The target is a bacterial aspartyl protease.

Target sequence: MGLTKLKITVSNPAKPHNRQVVDFLVDSGAVYSVVGQEVLGKLGIKPSSEKEFTLANGEFIKRQLGGAVYEYGGETGHAPVIFGEKGDSNLLGAVTLEALGMVLDPLQRKLLNLPMVLGGLAGRQT

Starting binder sequence: NKIEEMVDAEAESFKERLANGRKYIGYNPETVLRQFRRFLKVKGVSKKDRDEAVRELERKVKEIMQ

Structure prediction before any mutation:
Amino acid sequence: MGLTKLKITVSNPAKPHNRQVVDFLVDSGAVYSVVGQEVLGKLGIKPSSEKEFTLANGEFIKRQLGGAVYEYGGETGHAPVIFGEKGDSNLLGAVTLEALGMVLDPLQRKLLNLPMVLGGLAGRQT
Amino acid sequence: NKIEEMVDAEAESFKERLANGRKYIGYNPETVLRQFRRFLKVKGVSKKDRDEAVRELERKVKEIMQ
Repeated sequence: MGLTKLKITVSNPAKPHNRQVVDFLVDSGAVYSVVGQEVLGKLGIKPSSEKEFTLANGEFIKRQLGGAVYEYGGETGHAPVIFGEKGDSNLLGAVTLEALGMVLDPLQRKLLNLPMVLGGLAGRQT
Repeated sequence: NKIEEMVDAEAESFKERLANGRKYIGYNPETVLRQFRRFLKVKGVSKKDRDEAVRELERKVKEIMQ
């Protein structure tokens, strides 16, 4: 089973003309997305807090958090972003997938759109 | 069957990501289960079958993490 990589546009909600295309490794197990701090700096995105995170190997690290806008496949989502340091991968996390209204297909290794639902149980065609 | 294929694919993907541990900041196994349930819903899997598949994935995830 291979890893899923996607190009997603990241922008600063406070400066919408500041946009960068980022190569992400899609990881539905990562809570928040990670983007290198150099890229976030070019976008003018500033950290608003710091948090401790667990790596998959059980180690703990501290990273700064900010807010970003993500655009993919005609969809737009606002979500937190972790400021990546040297050696970190750019990760597309679960909160961002949810904000985009998308889900990872683990068999085809691509993102699927969720059905649009307004006040109902759309998609209950089982 | 097809649902078992989906469970196995996600479990194998989880195993691969775990093996690359330093690349995956903020890792949370519960999030894997949540996203898999969303995927099954998009594929039109019934609630009964989704619940069973998620329980099976949870069992595999716990085994992998030991």

Every structure and outcome described here is a computed prediction, and none comes from measurement.

## Candidate 1: K23L and R38L

Together, K23L and R38L are predicted to be neutral, so the starting design remains the reference. In the binder's second helix, Leu38 keeps arginine's packing against target Glu98 but gives up its hydrogen bond to the backbone of target Met102, which suggests that bond is dispensable. Binder loop position 23 only grazes the target with either side chain.

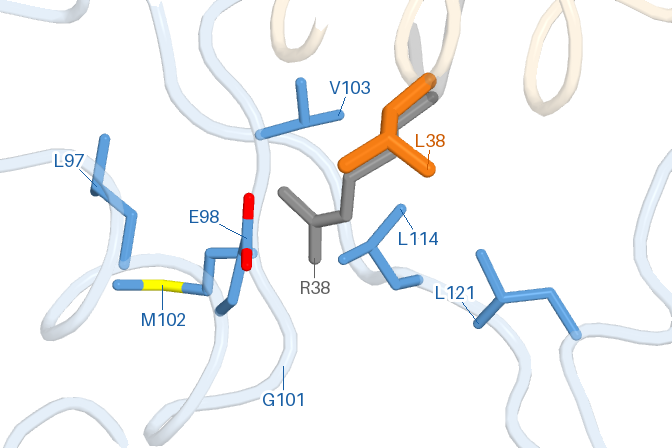
R38L near target Glu98, Met102 and Val103, with the old side chain in gray, the new one in orange and target residues in blue. Throughout, dashed lines are the polar contacts of just the one model drawn; the discussion ignores those that don't recur across predictions.

## Candidate 2: E5R and K41R

The changes E5R and K41R leave predicted binding about the same and are not kept. Position 5 in the binder's first helix brushes target Leu107 before and after, while position 41 in the second makes no lasting contact. So little involvement probably explains why even a charge reversal is tolerated.

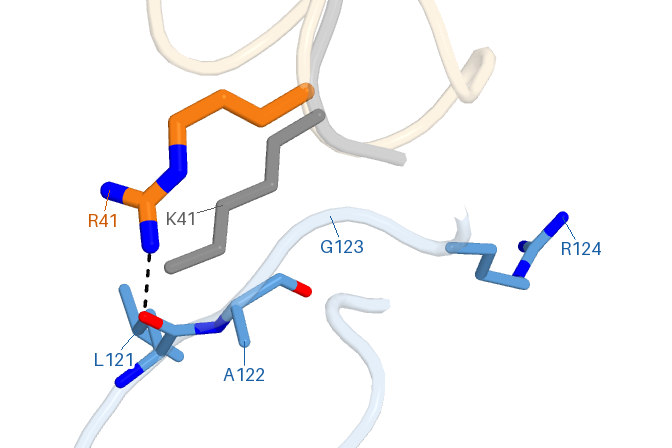
K41R, shown with target Leu121, Ala122, Gly123 and Arg124.

## Candidate 3: Y27G and F39R

Combining Y27G with F39R is predicted to impair binding. Binder Phe39 rests against target Asp105, Pro106 and Leu112, whereas arginine retains only Pro106. The binder loop also loses backbone hydrogen bonds to target Val31 and Thr54, perhaps because glycine loosens it. Either change could be responsible, and neither is retained.

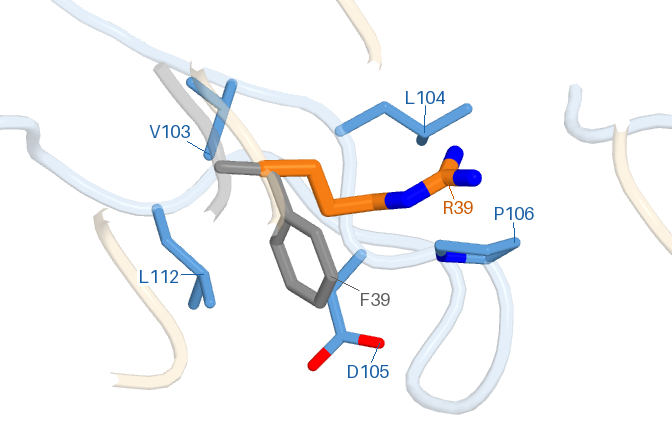
F39R beside target Asp105, Pro106 and Leu112.

## Candidate 4: L18Y

L18Y, in the first helix, is predicted to stabilize the complex and gives the new reference. Its own contacts do not explain this, since tyrosine touches target Ala56 less than leucine does. The benefit may be indirect: binder Ser13 now packs against target Gly2 and hydrogen-bonds to its backbone, and binder Arg17 gains a hydrogen bond to target Ser28.

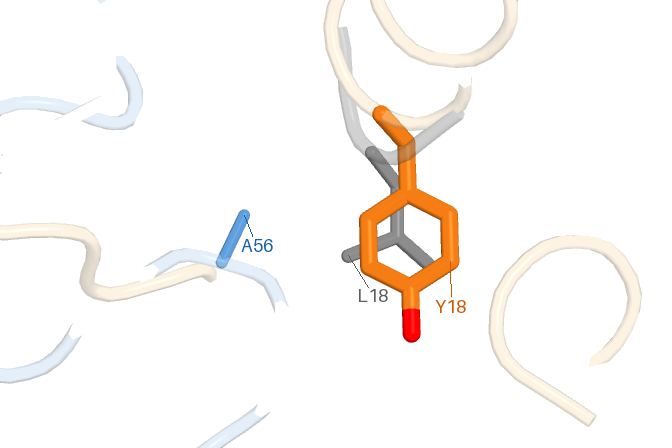
L18Y next to target Ala56.

## Candidate 5: R22H and V42M

The pair R22H and V42M is predicted to be deleterious and is dropped. Binder Val42 sits against target Val103 and Leu114; the longer methionine keeps Leu114 but trades Val103 for Leu112. Binder loop position 22 stays marginal, and the first helix loses contacts with target Gly2. Compact valine may fit this hydrophobic patch better, though its effect is not isolated.

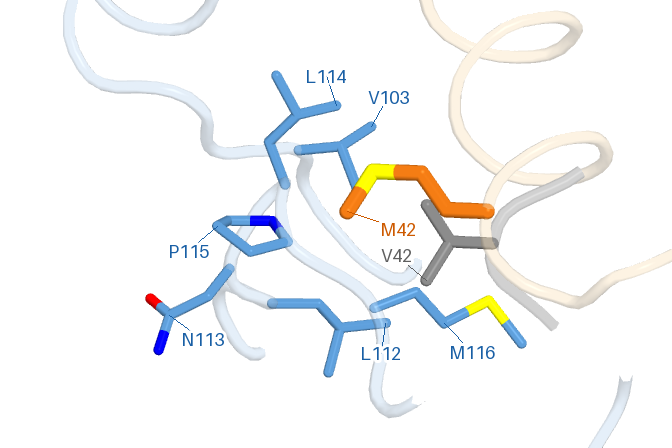
V42M among target Val103, Leu112 and Leu114.

## Candidate 6: N28H and T31H

With N28H and T31H, predicted binding hardly moves, and the reference stands. Binder His28 preserves the main-chain hydrogen bond to target Gly29, which needs no particular side-chain group, and adds contact with target Val31. Binder position 31 exchanges a hydrogen bond to the backbone of target Ser28 for packing against target Ala94. Gains and losses plausibly cancel.

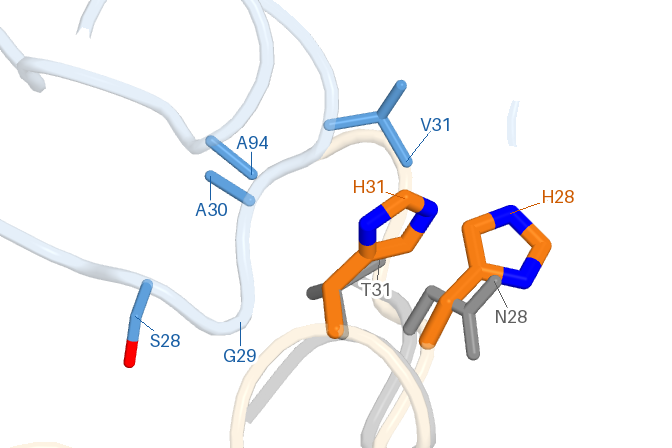
T31H and N28H with target Ser28, Gly29, Val31 and Ala94.

## Candidate 7: R22L and G26Y

R22L with G26Y is predicted to be neutral and is not adopted. Binder Gly26 forms backbone hydrogen bonds with target Val31 and Thr54, while tyrosine instead lies against target Val31 and Phe53. The ring's packing may compensate for those bonds. Binder position 22 remains at the fringe of the interface.

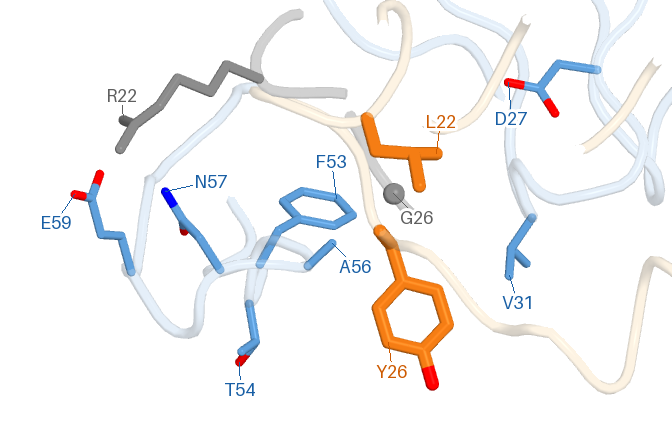
G26Y and R22L near target Asp27, Val31, Phe53 and Thr54.

## Candidate 8: K23E and Y27E

The loop changes K23E and Y27E have little predicted effect, leaving the reference as it is. Binder Glu27 keeps tyrosine's contact with target Gly29 but loses its packing against target Ala56 and its backbone bond to target Thr54. It also brings a negative charge near target Asp27, at no evident net cost. Binder Glu23 only skims the surface.

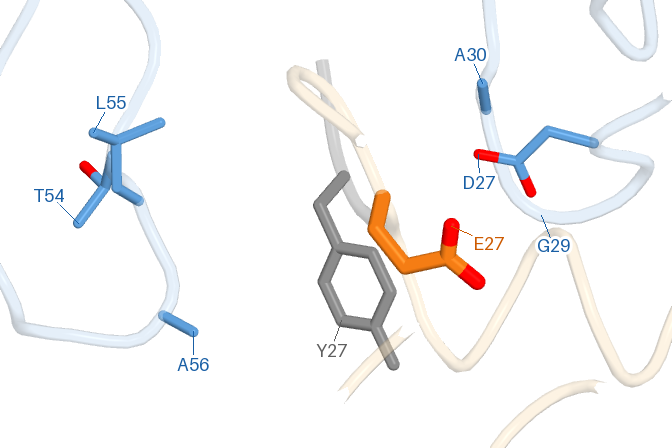
Y27E alongside target Asp27, Gly29, Thr54 and Ala56.

## Candidate 9: G21S and F39V

Introducing G21S and F39V is predicted to destabilize the complex, so both are set aside. Binder Val39 still reaches target Val103 and Pro106 but no longer Asp105 or Leu112, which phenylalanine also covers. Because binder loop position 21 has almost no contact either way, losing the large ring is the likelier cause, although replacing a glycine could also affect the loop's shape.

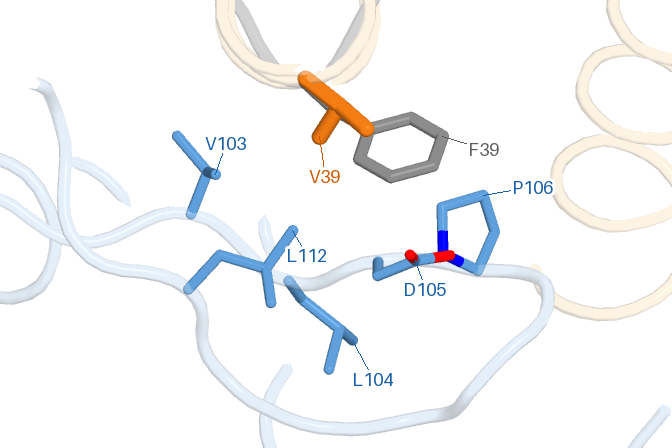
F39V with target Val103, Asp105, Pro106 and Leu112.

## Candidate 10: A9G and T31I

A9G plus T31I is predicted to be strongly deleterious, and neither is kept. Glycine removes the methyl group that binder Ala9 sets against target Pro106 and Leu107, and may also weaken the first helix. Binder Ile31 contacts target Gly29 and Val31 but cannot reproduce threonine's hydrogen bond to the backbone of target Ser28. The two effects cannot be separated.

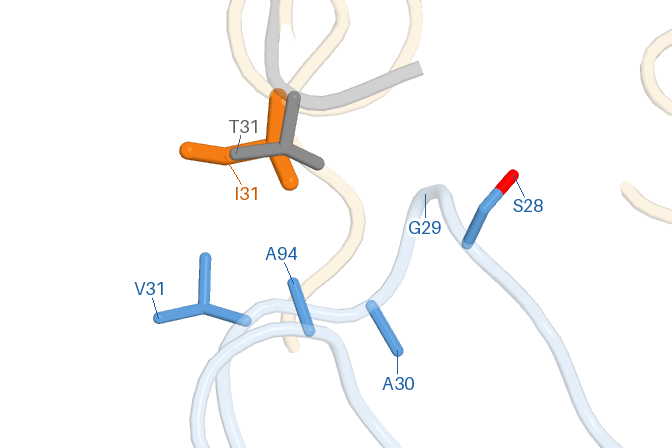
T31I close to target Ser28, Gly29 and Val31.

## Candidate 11: A9I and R22S

Pairing A9I with R22S is predicted to impair binding severely, so the reference holds. Both positions keep their target neighbors, and their own contacts do not account for so large a loss. Bulky, branched isoleucine may shift the first helix where alanine fits closely. In keeping with that reading, binder Glu10 loses contact with target Pro106.

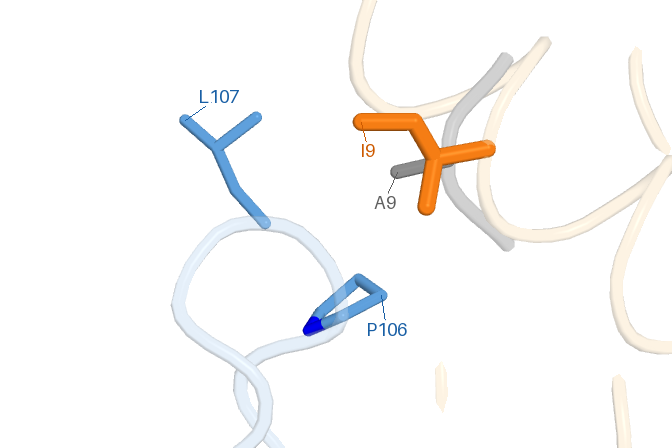
A9I facing target Pro106 and Leu107.

## Candidate 12: Y24F and V32A

For Y24F and V32A the predicted effect is neutral, and the pair is not carried forward. Without the hydroxyl, the ring at binder position 24 still meets target Leu25 and Leu91, exchanging target Ser89 for Asp27. Binder position 32 bonds to target Ser28 through its backbone, which alanine does as well.

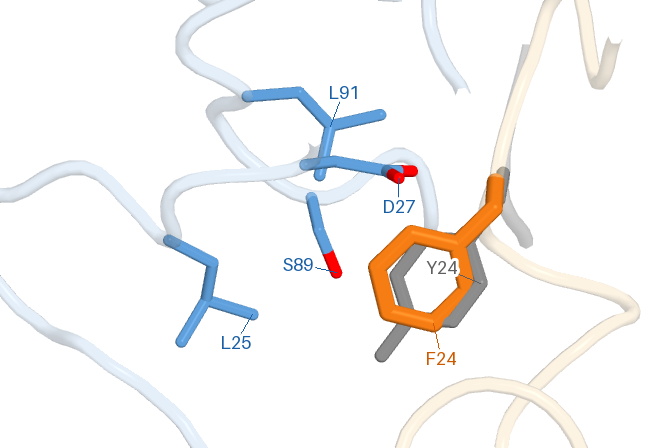
Y24F among target Leu25, Asp27, Ser89 and Leu91.

## Candidate 13: R38L

On its own, R38L is predicted neither to improve nor to impair binding, and the reference is unchanged. Binder Arg38 lies against target Glu98 and Val103, and leucine against target Glu98 and Leu114. A nonpolar side chain appears able to stand in for arginine's aliphatic stem.

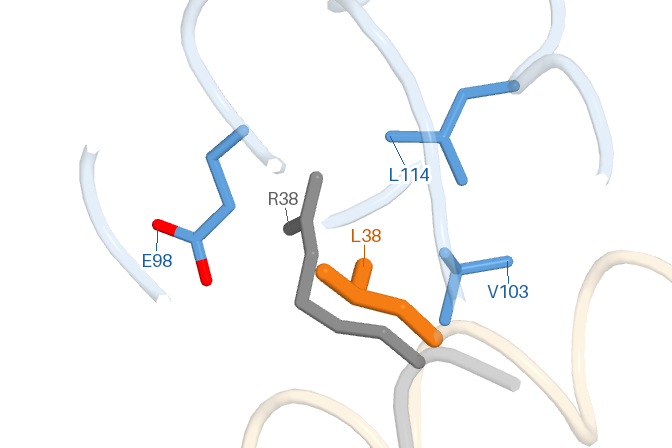
R38L with target Glu98, Val103 and Leu114.

## Candidate 14: Y27E and R38L

Y27E and R38L together are predicted to be beneficial, and both join L18Y in the new reference. Binder Leu38 now spans target Val103 and Leu114, a wholly hydrophobic pairing in place of arginine's Glu98 and Val103. Binder Glu27 keeps contact with target Gly29 but again sits near the like charge of target Asp27.

R38L is neutral alone, as is Y27E alongside K23E, so the gain seems to depend on the combination. Better seating of the leucine is one possible reason.

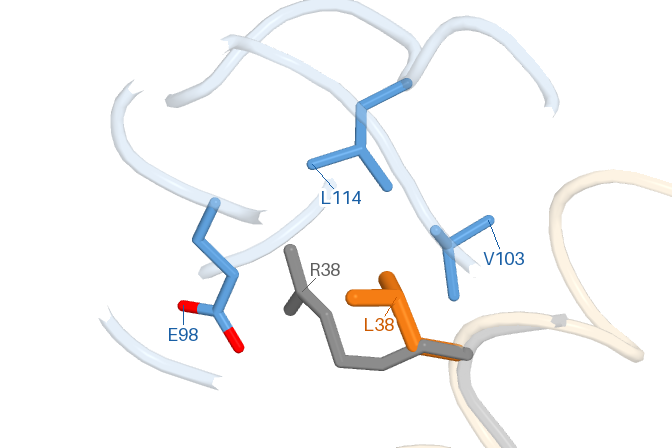
R38L and the neighboring target residues Glu98, Val103 and Leu114.

## Candidate 15: I25K and E27S

Making I25K and E27S is predicted to be neutral, and neither is retained. Binder Lys25 abandons isoleucine's hydrophobic contacts with target Val34, Leu55 and Ile61, while binder Ser27 removes the charge near target Asp27. That relief, along with added hydrogen bonds from the first helix to target Gly2 and Ser28, may offset the lost packing.

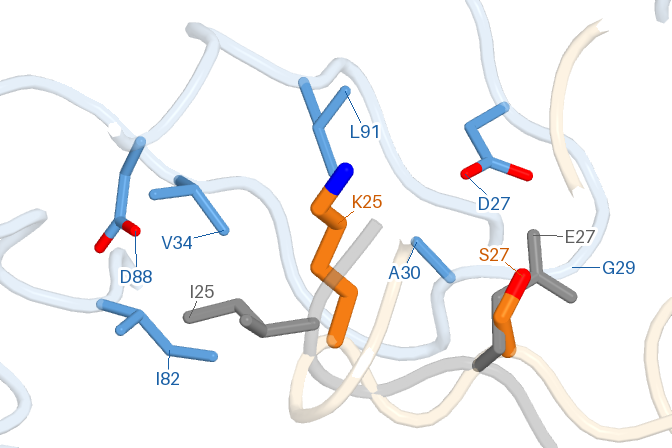
I25K and E27S near target Asp27, Gly29, Val34 and Leu91.

## Candidate 16: K2L and Y24F

The combination of K2L and Y24F is predicted to improve binding and becomes the reference. Binder Phe24 keeps tyrosine's contacts with target Leu3 and Leu91 and swaps target Asp27 for Leu25, a leucine-lined setting that should suit a nonpolar ring. Binder Leu2 lightly touches target Leu107, where lysine has no stable contact. Since Y24F is neutral with V32A on an earlier reference, it cannot take sole credit.

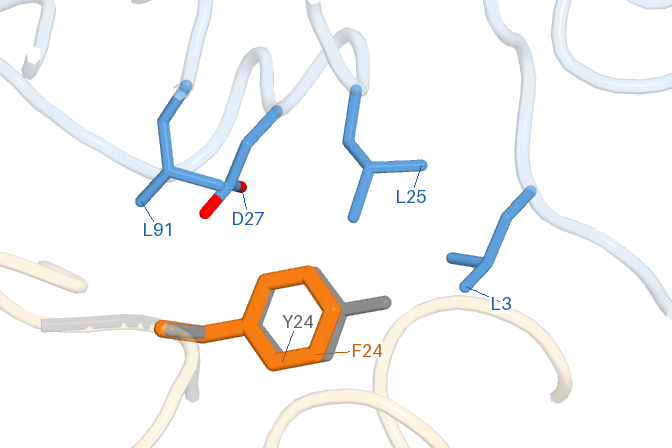
Y24F surrounded by target Leu3, Leu25, Asp27 and Leu91.

## Candidate 17: E27Y and T31R

E27Y with T31R is predicted to destabilize the complex and is not kept. Binder Tyr27 removes the like-charge pairing with target Asp27, and binder Arg31 moves from target Gly29 to Val31 and Ala94, adding a salt bridge to target Glu98. However, binder Gln35 loses both its packing against Ala94 and its hydrogen bond to Glu98. The long arginine may simply displace a well-placed neighbor.

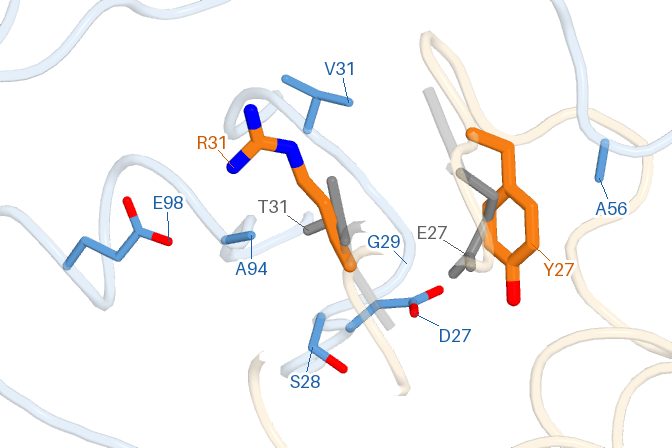
T31R and E27Y with target Asp27, Gly29, Val31, Ala94 and Glu98.

## Candidate 18: F39R

The single change F39R is predicted to be deleterious, so binder Phe39 stays. Arginine keeps contact with target Pro106 and hydrogen-bonds to the backbone of target Leu104, but gives up packing against target Asp105 and Leu112. The binder's first helix also loses contacts with target Pro106 and Leu107. A new polar bond apparently cannot replace the ring's broad nonpolar surface.

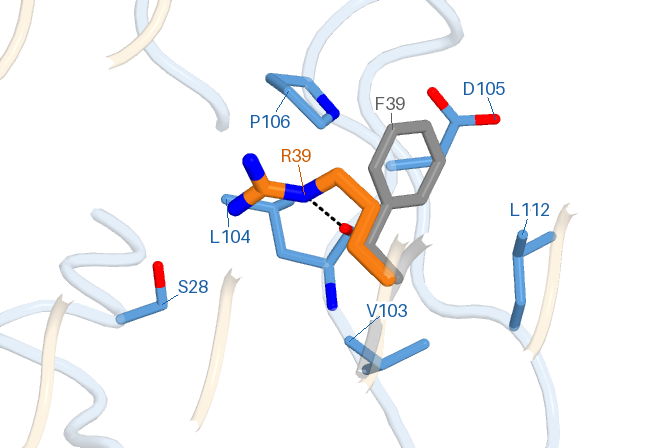
F39R near target Leu104, Asp105, Pro106 and Leu112.

## Candidate 19: L38E and F39H

Together, L38E and F39H are predicted to destabilize the complex greatly, and the reference is retained. Binder Glu38 makes only glancing contact with target Val103 and Leu114, where leucine packs, and binder His39 holds target Asp105 but loses Pro106 and Leu112. Placing adjacent polar side chains against this mostly hydrophobic surface is the probable cause.

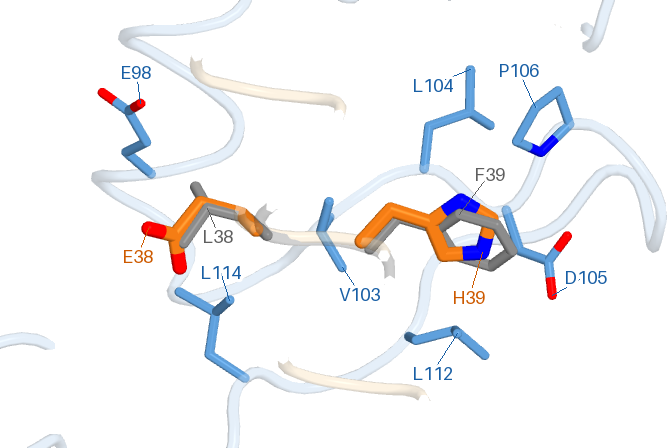
F39H and L38E with target Val103, Asp105, Pro106, Leu112 and Leu114.

## The final design and what the target favors

Candidate 16 is the best design overall. It carries K2L, L18Y, Y24F, Y27E and R38L, is predicted to bind far better than the start, and has a confidently modelled interface.

Final binder sequence: NLIEEMVDAEAESFKERYANGRKFIGENPETVLRQFRLFLKVKGVSKKDRDEAVRELERKVKEIMQ

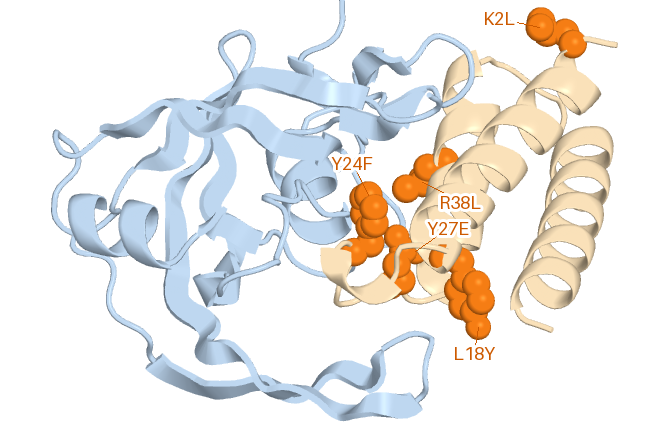
The whole final complex, with the target in pale blue, the binder in pale orange and side chains that differ from the start as orange spheres.

The predictions favor a hydrophobic face on the binder's second helix, set against target Val103, Pro106, Leu112 and Leu114. Binder Phe39 has the clearest support: every candidate replacing it fares worse, including one with arginine as the only change. Leucine at 38 and compact valine at 42 complete this face. Nearby, the models favor keeping binder Thr31 and leaving Gln35 room to reach target Ala94 and Glu98. Histidine is tolerated at 31, while isoleucine and arginine appear only in deleterious pairs.

In the first helix, the predictions favor tyrosine at 18 and a small alanine at 9 beside target Leu107, though the evidence for alanine comes from paired changes. In the loop, they favor an aromatic ring at 24 among target Leu3, Leu25 and Leu91. Binder Gly26 and Asn28 supply backbone hydrogen bonds to target Val31 and Gly29, and side chains from 25 to 28 tolerate considerable variation, with Glu27 favored in combination with Leu38.

The changes to avoid, on these predictions, are polar or smaller residues at binder position 39, a polar pair at 38 and 39, and probably shrinking or enlarging Ala9. An added salt bridge or hydrogen bond is no assurance of better predicted binding when it costs existing packing.